Interface edits in a nanobody against a SiaC family protein

The starting design was a 113-residue nanobody (VHH) that sat with its CDR loops against a largely helical patch on the target, a SiaC family regulatory phosphoprotein domain-containing protein from the Bacteroidota/Chlorobiota group. All structures and binding effects described here were computed, and none was measured. Residues are numbered sequentially along each chain, not by an antibody scheme.

Target sequence, possibly one domain of the protein: MEVIKIIGTDDTPSVTLDAQNEIFEISGRSLPEDVAAFYEPILDWLDRYAEEPNEKTVFNFKLVYFNTASSKLILDILLKLEEMHEDDKEILIRWHFPEDDEDMEEAGEEYADIVEVPFEQVSYSLD

Starting design: DVQLVESGGGLVQPGGSLRLSCAASESIFSGNVMAWYRQGPGEQRELVAVIASEVLVNYADSVKGRFTISRDNAKNMVYLLMSNLRPEDTAVYYCNRRRGEPWGQGTQVTVSS

In CDR2, Val50 and Ala52 rested on target Ile114, and Leu56 lay against target Ser71, Leu75, Tyr111 and Ile114. Asn58 touched target Leu79 and hydrogen-bonded to Glu82 and the Ile114 backbone. Val33 of CDR1 met target Glu110 and Asp113. In CDR3, Arg98 formed a salt bridge with target Glu116, leaned on Asp113 and hydrogen-bonded to its backbone, while Arg99 paired with the charge of Asp113. Framework Asp61 sat near a like charge, target Glu86.

Trial 1 was Arg99Val in CDR3, which, per the model, probably lowered affinity greatly. Valine could not keep the salt bridge to target Asp113, and the nanobody had no reliable pose. A short, nonpolar side chain may be a poor match for this acidic spot.

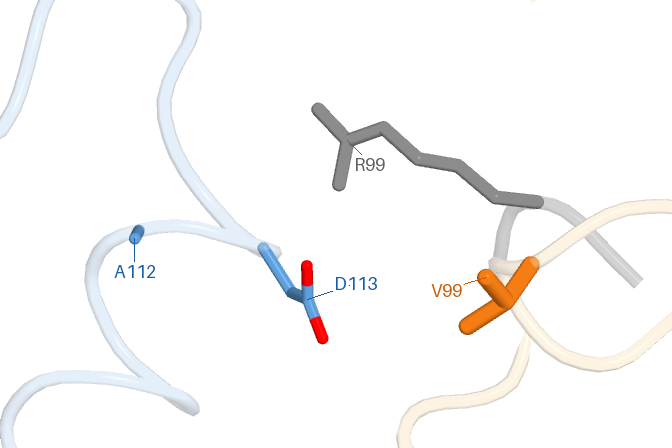
Arg99Val is laid onto the earlier pose beside target Ala112 and Asp113, with the old side chain gray, the new one orange and target residues blue. Only one of the repeated predictions is pictured each time, with dashes for its possible hydrogen bonds; the description keeps to bonds found in a majority of the models.

Trial 2, Leu56Tyr/Arg98Lys/Arg99Leu, likely diminished binding severely, from what the model said. It put a bulky ring where Leu56 had fitted against target Leu75 and Ile114, and replaced both arginines facing target Asp113 and Glu116. No dependable pose emerged, and any of the edits could have been responsible.

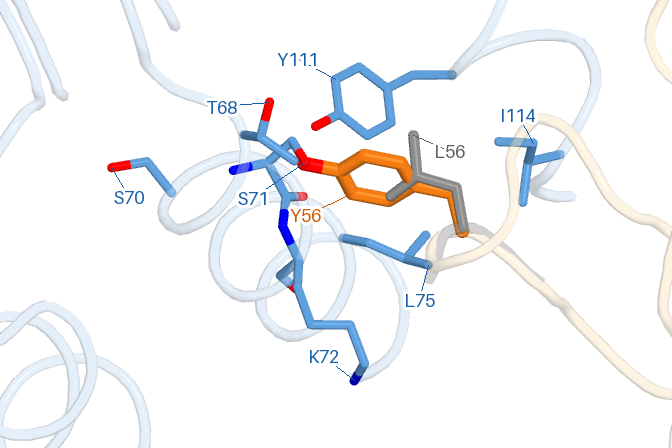
Leu56Tyr is laid onto the earlier pose among target residues including Ser71, Leu75, Tyr111 and Ile114.

In trial 3, the Val55Asp variant outperformed the starting design in predicted binding and became the working design. This CDR2 position only grazed target Lys72 and Leu75 before and after. Elsewhere, binder Ala52 gained contact with target Glu110, and binder Leu56 drew away from target Tyr111 and Ile114. A negative charge near Lys72 may have helped, but no salt bridge appeared, so the contacts did not fully explain the gain.

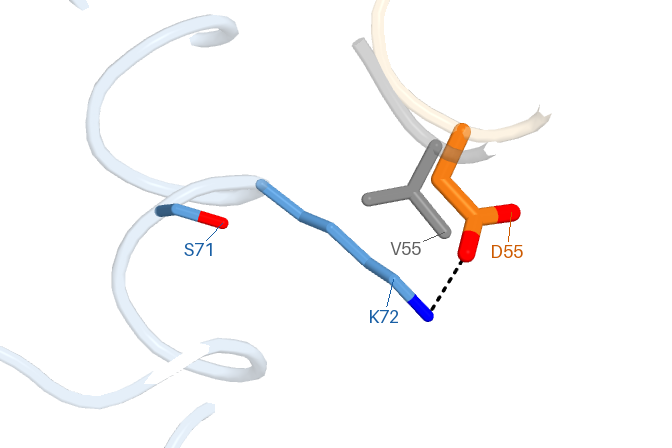
Val55Asp is shown with target Ser71 and Lys72.

Trial 4, Val33Gly/Asp55Glu/Asn58Trp, probably lowered affinity, according to the model. The pose shifted, and Trp58 lay on target Leu75 and Leu79, hydrogen-bonding to Asp76 in place of asparagine's partners. Binder Leu56 regained target Tyr111 and Ile114, and binder Arg98 gained a salt bridge to target Glu82 but let go of Asp113. Gly33 lost valine's packing against target Glu110 and Asp113. The losses around Asp113 may have outweighed the gains.

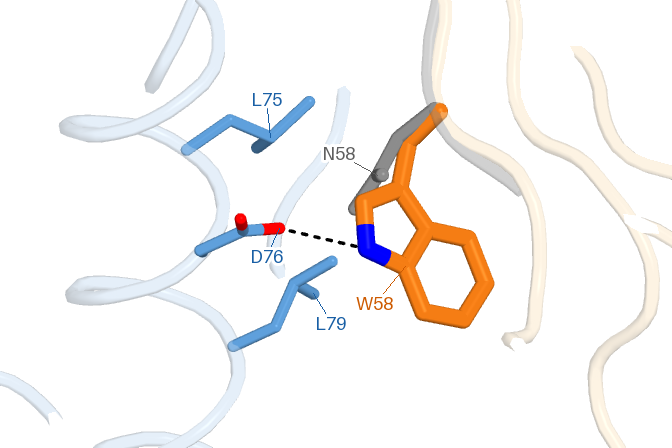
Asn58Trp is shown with target Leu75, Asp76 and Leu79, the old binder laid onto the new pose.

Trial 5, Val33Asn/Ala52Trp/Asp55Gln/Arg98Asn, was predicted to diminish binding sharply. The variant could not be placed with confidence. Tryptophan may have crowded the space where Ala52 met target Glu110 and Ile114, and a neutral Asn98 could not keep the salt bridge to target Glu116.

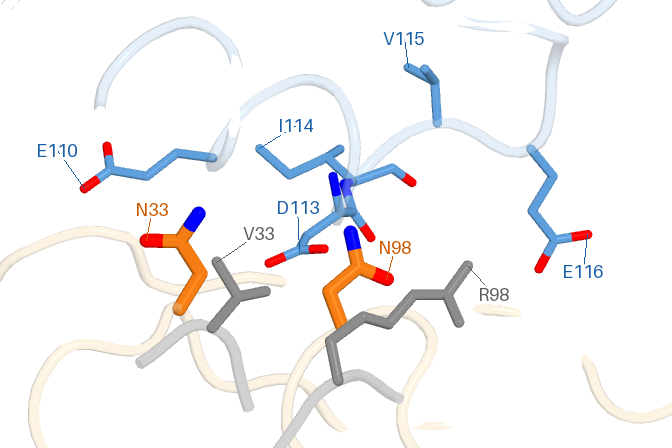
Arg98Asn and Val33Asn are shown with target Glu110 and Asp113 through Glu116.

In trial 6, the Asp55Asn/Leu56Phe/Arg98Gly/Arg99Phe variant fell far below the working design in modelled binding. Leu56 had rested on target Leu75, and the arginines had paired with target Asp113 and Glu116. Removing both positive charges from that acidic stretch plausibly contributed, though there was no trustworthy pose to inspect.

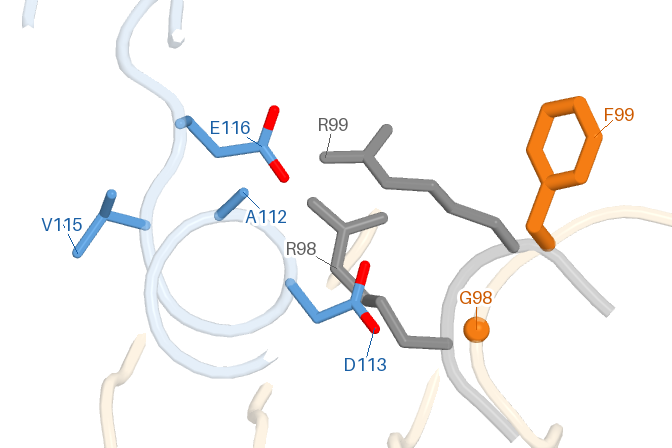
Arg99Phe and Arg98Gly are laid onto the earlier pose near target Ala112, Asp113, Val115 and Glu116.

Trial 7 was Arg99His, which, per the model, probably left affinity about the same. The salt bridge to target Asp113 gave way to a glancing contact, suggesting that the bridge was dispensable with histidine here, although valine had not been tolerated. The working design kept Arg99.

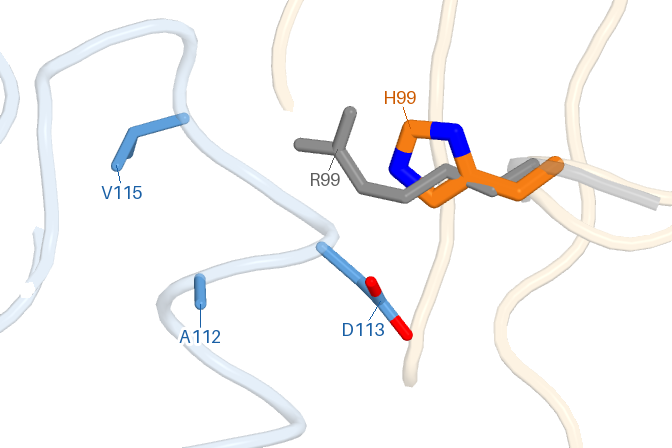
Arg99His is shown with target Ala112, Asp113 and Val115.

Trial 8, Val50Thr/Asp55Gly/Arg99Asn, likely weakened binding greatly, from what the model said. It added a hydroxyl where Val50 had touched the nonpolar target Ile114, removed the charge near target Lys72 and gave up the bridge to target Asp113. The pose was uncertain, and these effects could not be separated.

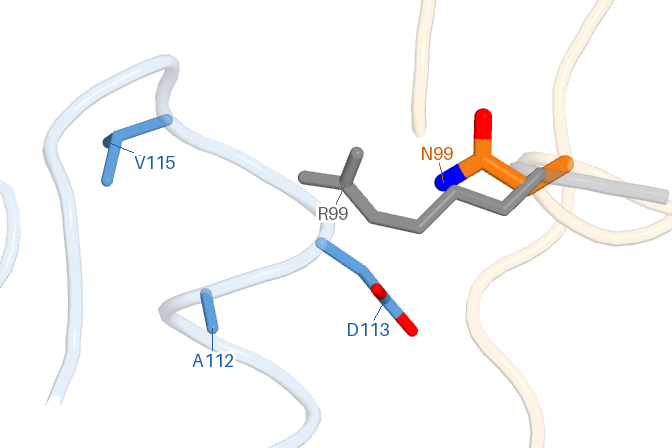
Arg99Asn is shown with target Ala112, Asp113 and Val115.

In trial 9, the Val57Lys/Asn58Lys/Arg98Gln/Arg99Leu variant underperformed the working design in predicted binding. Val57 had skimmed target Leu75 and Leu79, and Asn58 had rested on the latter, so the lysines may have brought charge too near a hydrophobic surface. CDR3 also lost its salt-bridging side chains, and no clear pose was found.

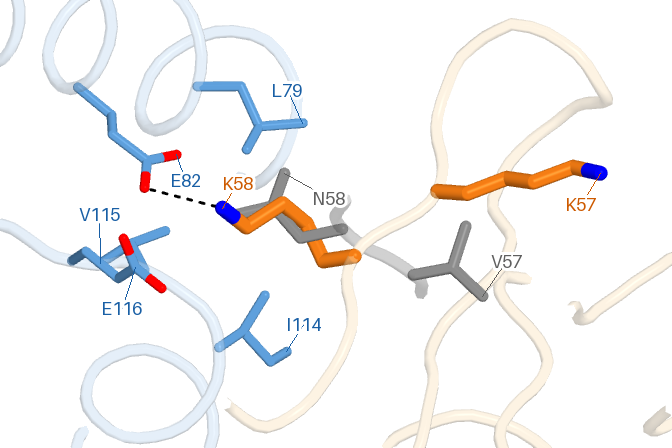
Asn58Lys and Val57Lys are shown with target Leu79, Glu82 and Ile114 through Glu116.

Trial 10, Val33Ile/Asn58Ser/Arg98Met/Arg99Glu, probably cut affinity heavily, according to the model. The binding geometry was unresolved. Glu99 would be expected to repel target Asp113, the arginine's former partner, and serine may have been too short to keep Asn58's hydrogen bonds to target Glu82 and Ile114.

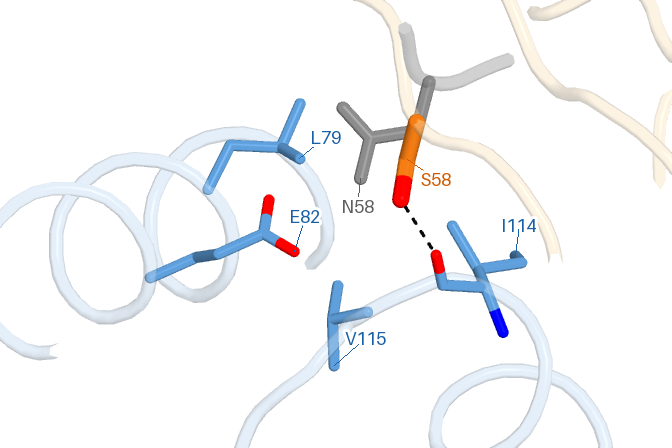
Asn58Ser is shown with target Leu79, Glu82, Ile114 and Val115.

Trial 11, Val33Pro/Asp55Gly/Asn58Leu/Arg98Lys, was predicted to diminish binding severely. No convincing pose remained. Leucine could not supply Asn58's side-chain hydrogen bonds, and proline may have distorted CDR1 beside target Glu110 and Asp113. Lysine kept the charge of Arg98 but lacked its broad hydrogen-bonding guanidinium group.

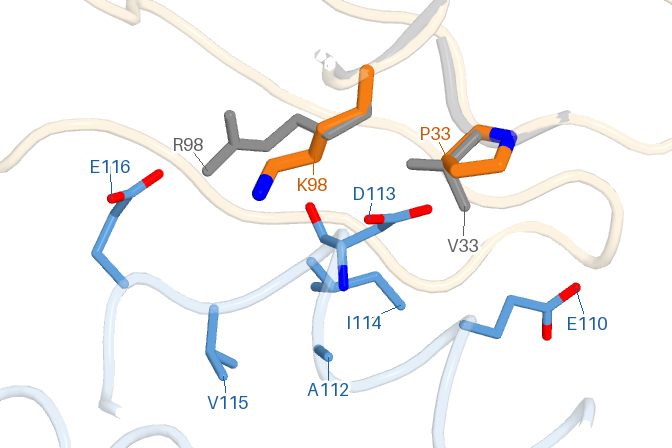
Arg98Lys and Val33Pro are laid onto the earlier pose near target Glu110 and Ala112 through Glu116.

In trial 12, the Leu56Ile/Val57Asn/Asn58Ser variant trailed the working design by a wide margin in computed binding. The edits reshaped the CDR2 stretch facing target Leu75, Leu79 and Glu82. The pose became unreliable even with CDR3 intact, suggesting that the arginines were not enough on their own.

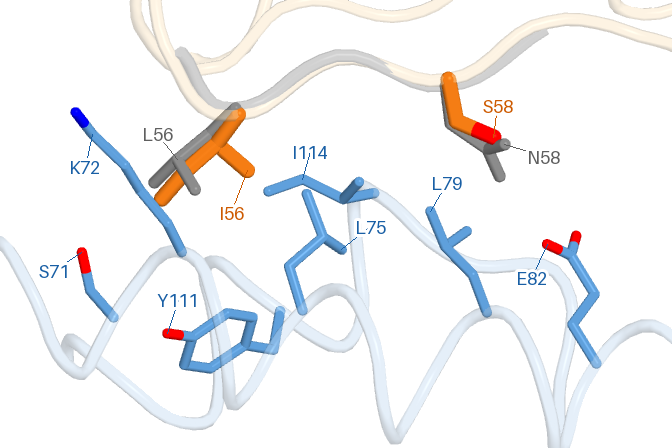
Asn58Ser and Leu56Ile are laid onto the earlier pose near target residues including Leu75, Leu79, Glu82 and Ile114.

Trial 13, Val57Ile/Asn58Trp/Arg99His, probably boosted affinity, per the model, and all three edits joined Val55Asp in the working design. In a shifted pose, Trp58 traded asparagine's hydrogen bonds for one to target Asp76 and spread over Leu75, Asp76 and Leu79. In place of the old salt bridge, His99 hydrogen-bonded to the backbone of target Ala112, Asp113 and Val115, and it lay against Glu116, bonding to it through its own backbone. Ile57 made no lasting contact.

Binder Arg98 now bridged target Glu82 and Glu116 and bonded to the Ile114 backbone. Binder Val33 and Leu56 reached Ile114 as Val50 left it, Leu56 also met target Lys72, and binder Asp61 moved away from target Glu86. His99 alone had been neutral and Trp58 had appeared in a losing combination, so they may have worked together here, though no variant isolated the pair.

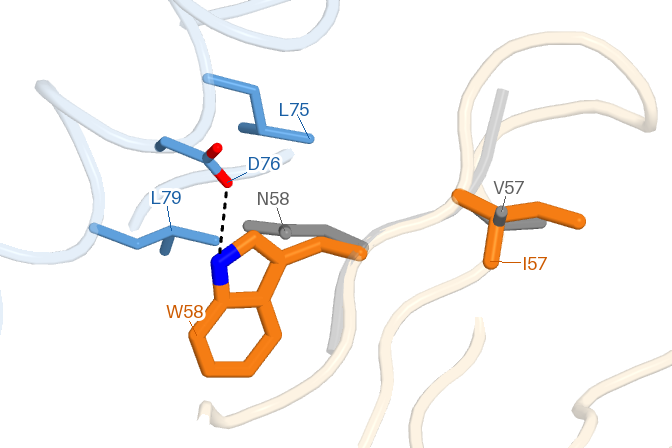
Asn58Trp and Val57Ile are shown with target Leu75, Asp76 and Leu79, the old binder laid onto the new pose.

Trial 14, Val33Leu/Arg98Ser/His99Phe, likely diminished binding greatly, from what the model said. The variant had no settled pose. Serine could not bridge target Glu82 and Glu116, and phenylalanine lacked histidine's ring nitrogens for bonding to the target backbone. The larger Leu33 may also have crowded target Asp113 and Ile114.

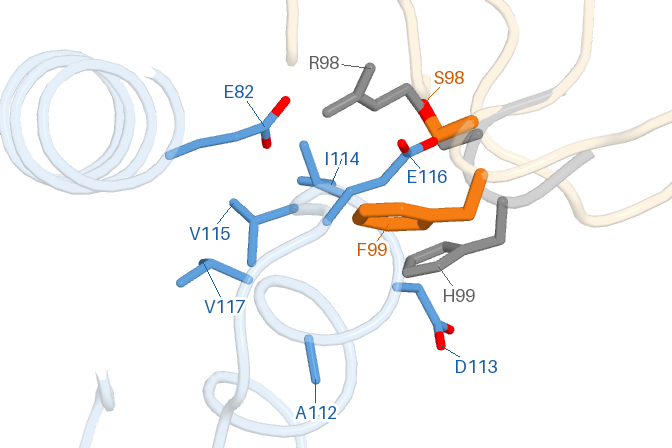
His99Phe and Arg98Ser are laid onto the earlier pose near target Glu82 and Ala112 through Val117.

In trial 15, the Phe29Ser/Asn32Arg/Ser53Thr/Glu101Gly variant outperformed the working design in predicted binding, and all four edits were carried forward. These positions, spread over the three CDRs, made no persistent target contact before or after, although binder His99 gained packing on target Asp113. The contacts explained little. A more positive net charge may have suited the acidic site, or the loops may have settled differently.

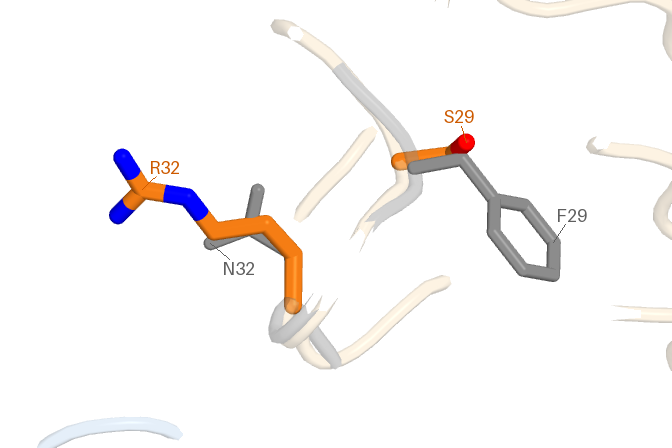
Phe29Ser and Asn32Arg are shown, with no target residue near enough to draw.

Trial 16, Leu56Pro/Trp58Tyr/Arg97Asn, probably lowered affinity steeply, according to the model. Leu56 had covered target Lys72 and Leu75, and Trp58 had covered target Asp76 and Leu79, while Arg97 had no stable contact. Proline may have bent CDR2, and tyrosine offered a smaller ring, but the pose was too uncertain to confirm either explanation.

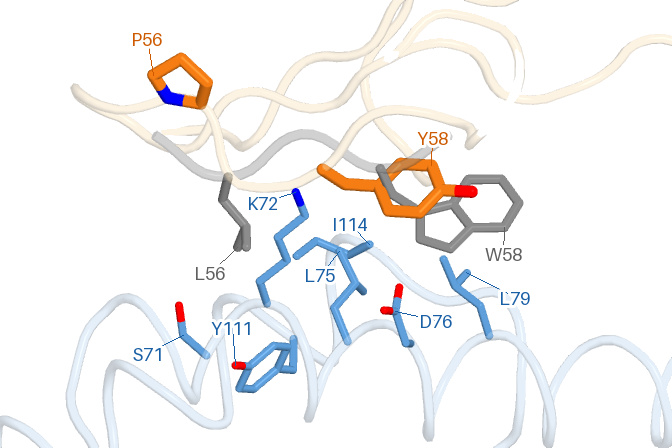
Trp58Tyr and Leu56Pro are shown with target residues including Lys72, Leu75, Asp76 and Leu79.

In trial 17, the Asp55Leu/Arg98Tyr/Gly100Arg variant fell well short of the working design in predicted binding, a large loss. It removed the charge near target Lys72 and the bridges to target Glu82 and Glu116, and added bulk where Gly100 had only brushed Glu116. Any of these could explain why it had no reliable placement.

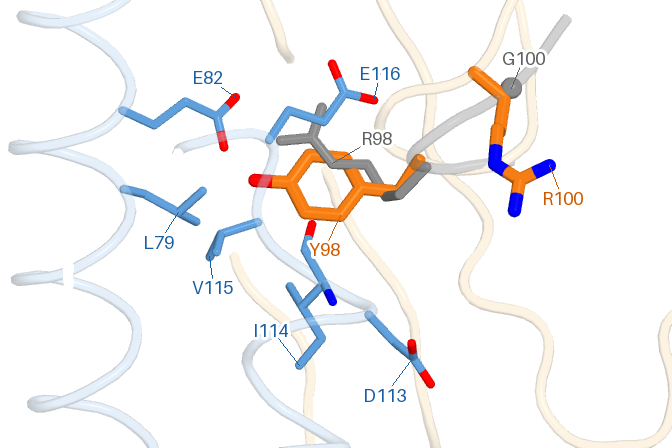
Arg98Tyr and Gly100Arg are laid onto the earlier pose near target Leu79, Glu82 and Asp113 through Glu116.

The best design came from trial 15 and carried Phe29Ser/Asn32Arg/Ser53Thr/Val55Asp/Val57Ile/Asn58Trp/Arg99His/Glu101Gly. Its predicted binding was far better than that of the starting design, and its interface was modelled with moderate confidence.

Final design: DVQLVESGGGLVQPGGSLRLSCAASESISSGRVMAWYRQGPGEQRELVAVIATEDLIWYADSVKGRFTISRDNAKNMVYLLMSNLRPEDTAVYYCNRRHGGPWGQGTQVTVSS

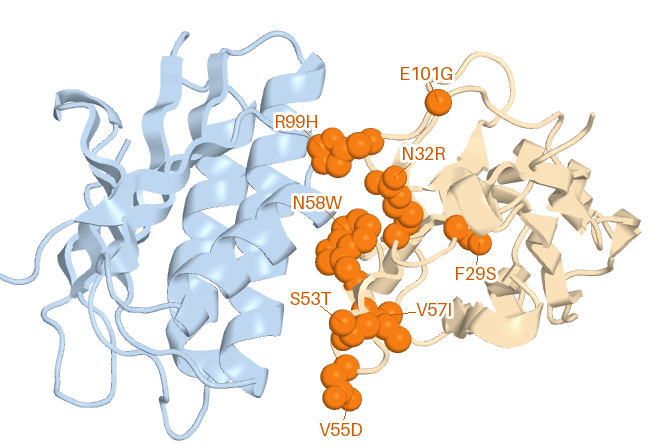
The whole final complex is shown with the target pale blue, the binder pale orange and the side chains that differ from the start as orange spheres.

The predictions favored a binder that covered the target's helical surface with hydrophobic side chains and met its acidic residues and exposed backbone with polar ones. Binder Leu56 and the large ring of Trp58 covered target Lys72, Leu75, Asp76 and Leu79, while the small Val33 and Ala52 fitted against target Ile114. Position 98 favored arginine, reaching target Glu82 and Glu116. Every variant that replaced it fared worse, even with lysine, though all carried other edits. Position 99 suited arginine or histidine, the latter bonding to the target backbone in the final pose. At the margins, the predictions favored Asp55 and, as a group, the outlying edits that made the binder more positive. They disfavored valine at 99 and, on the weaker evidence of combined edits, other nonpolar or acidic residues there, a bulky residue at 52, and replacements for Val33, Leu56 or Trp58.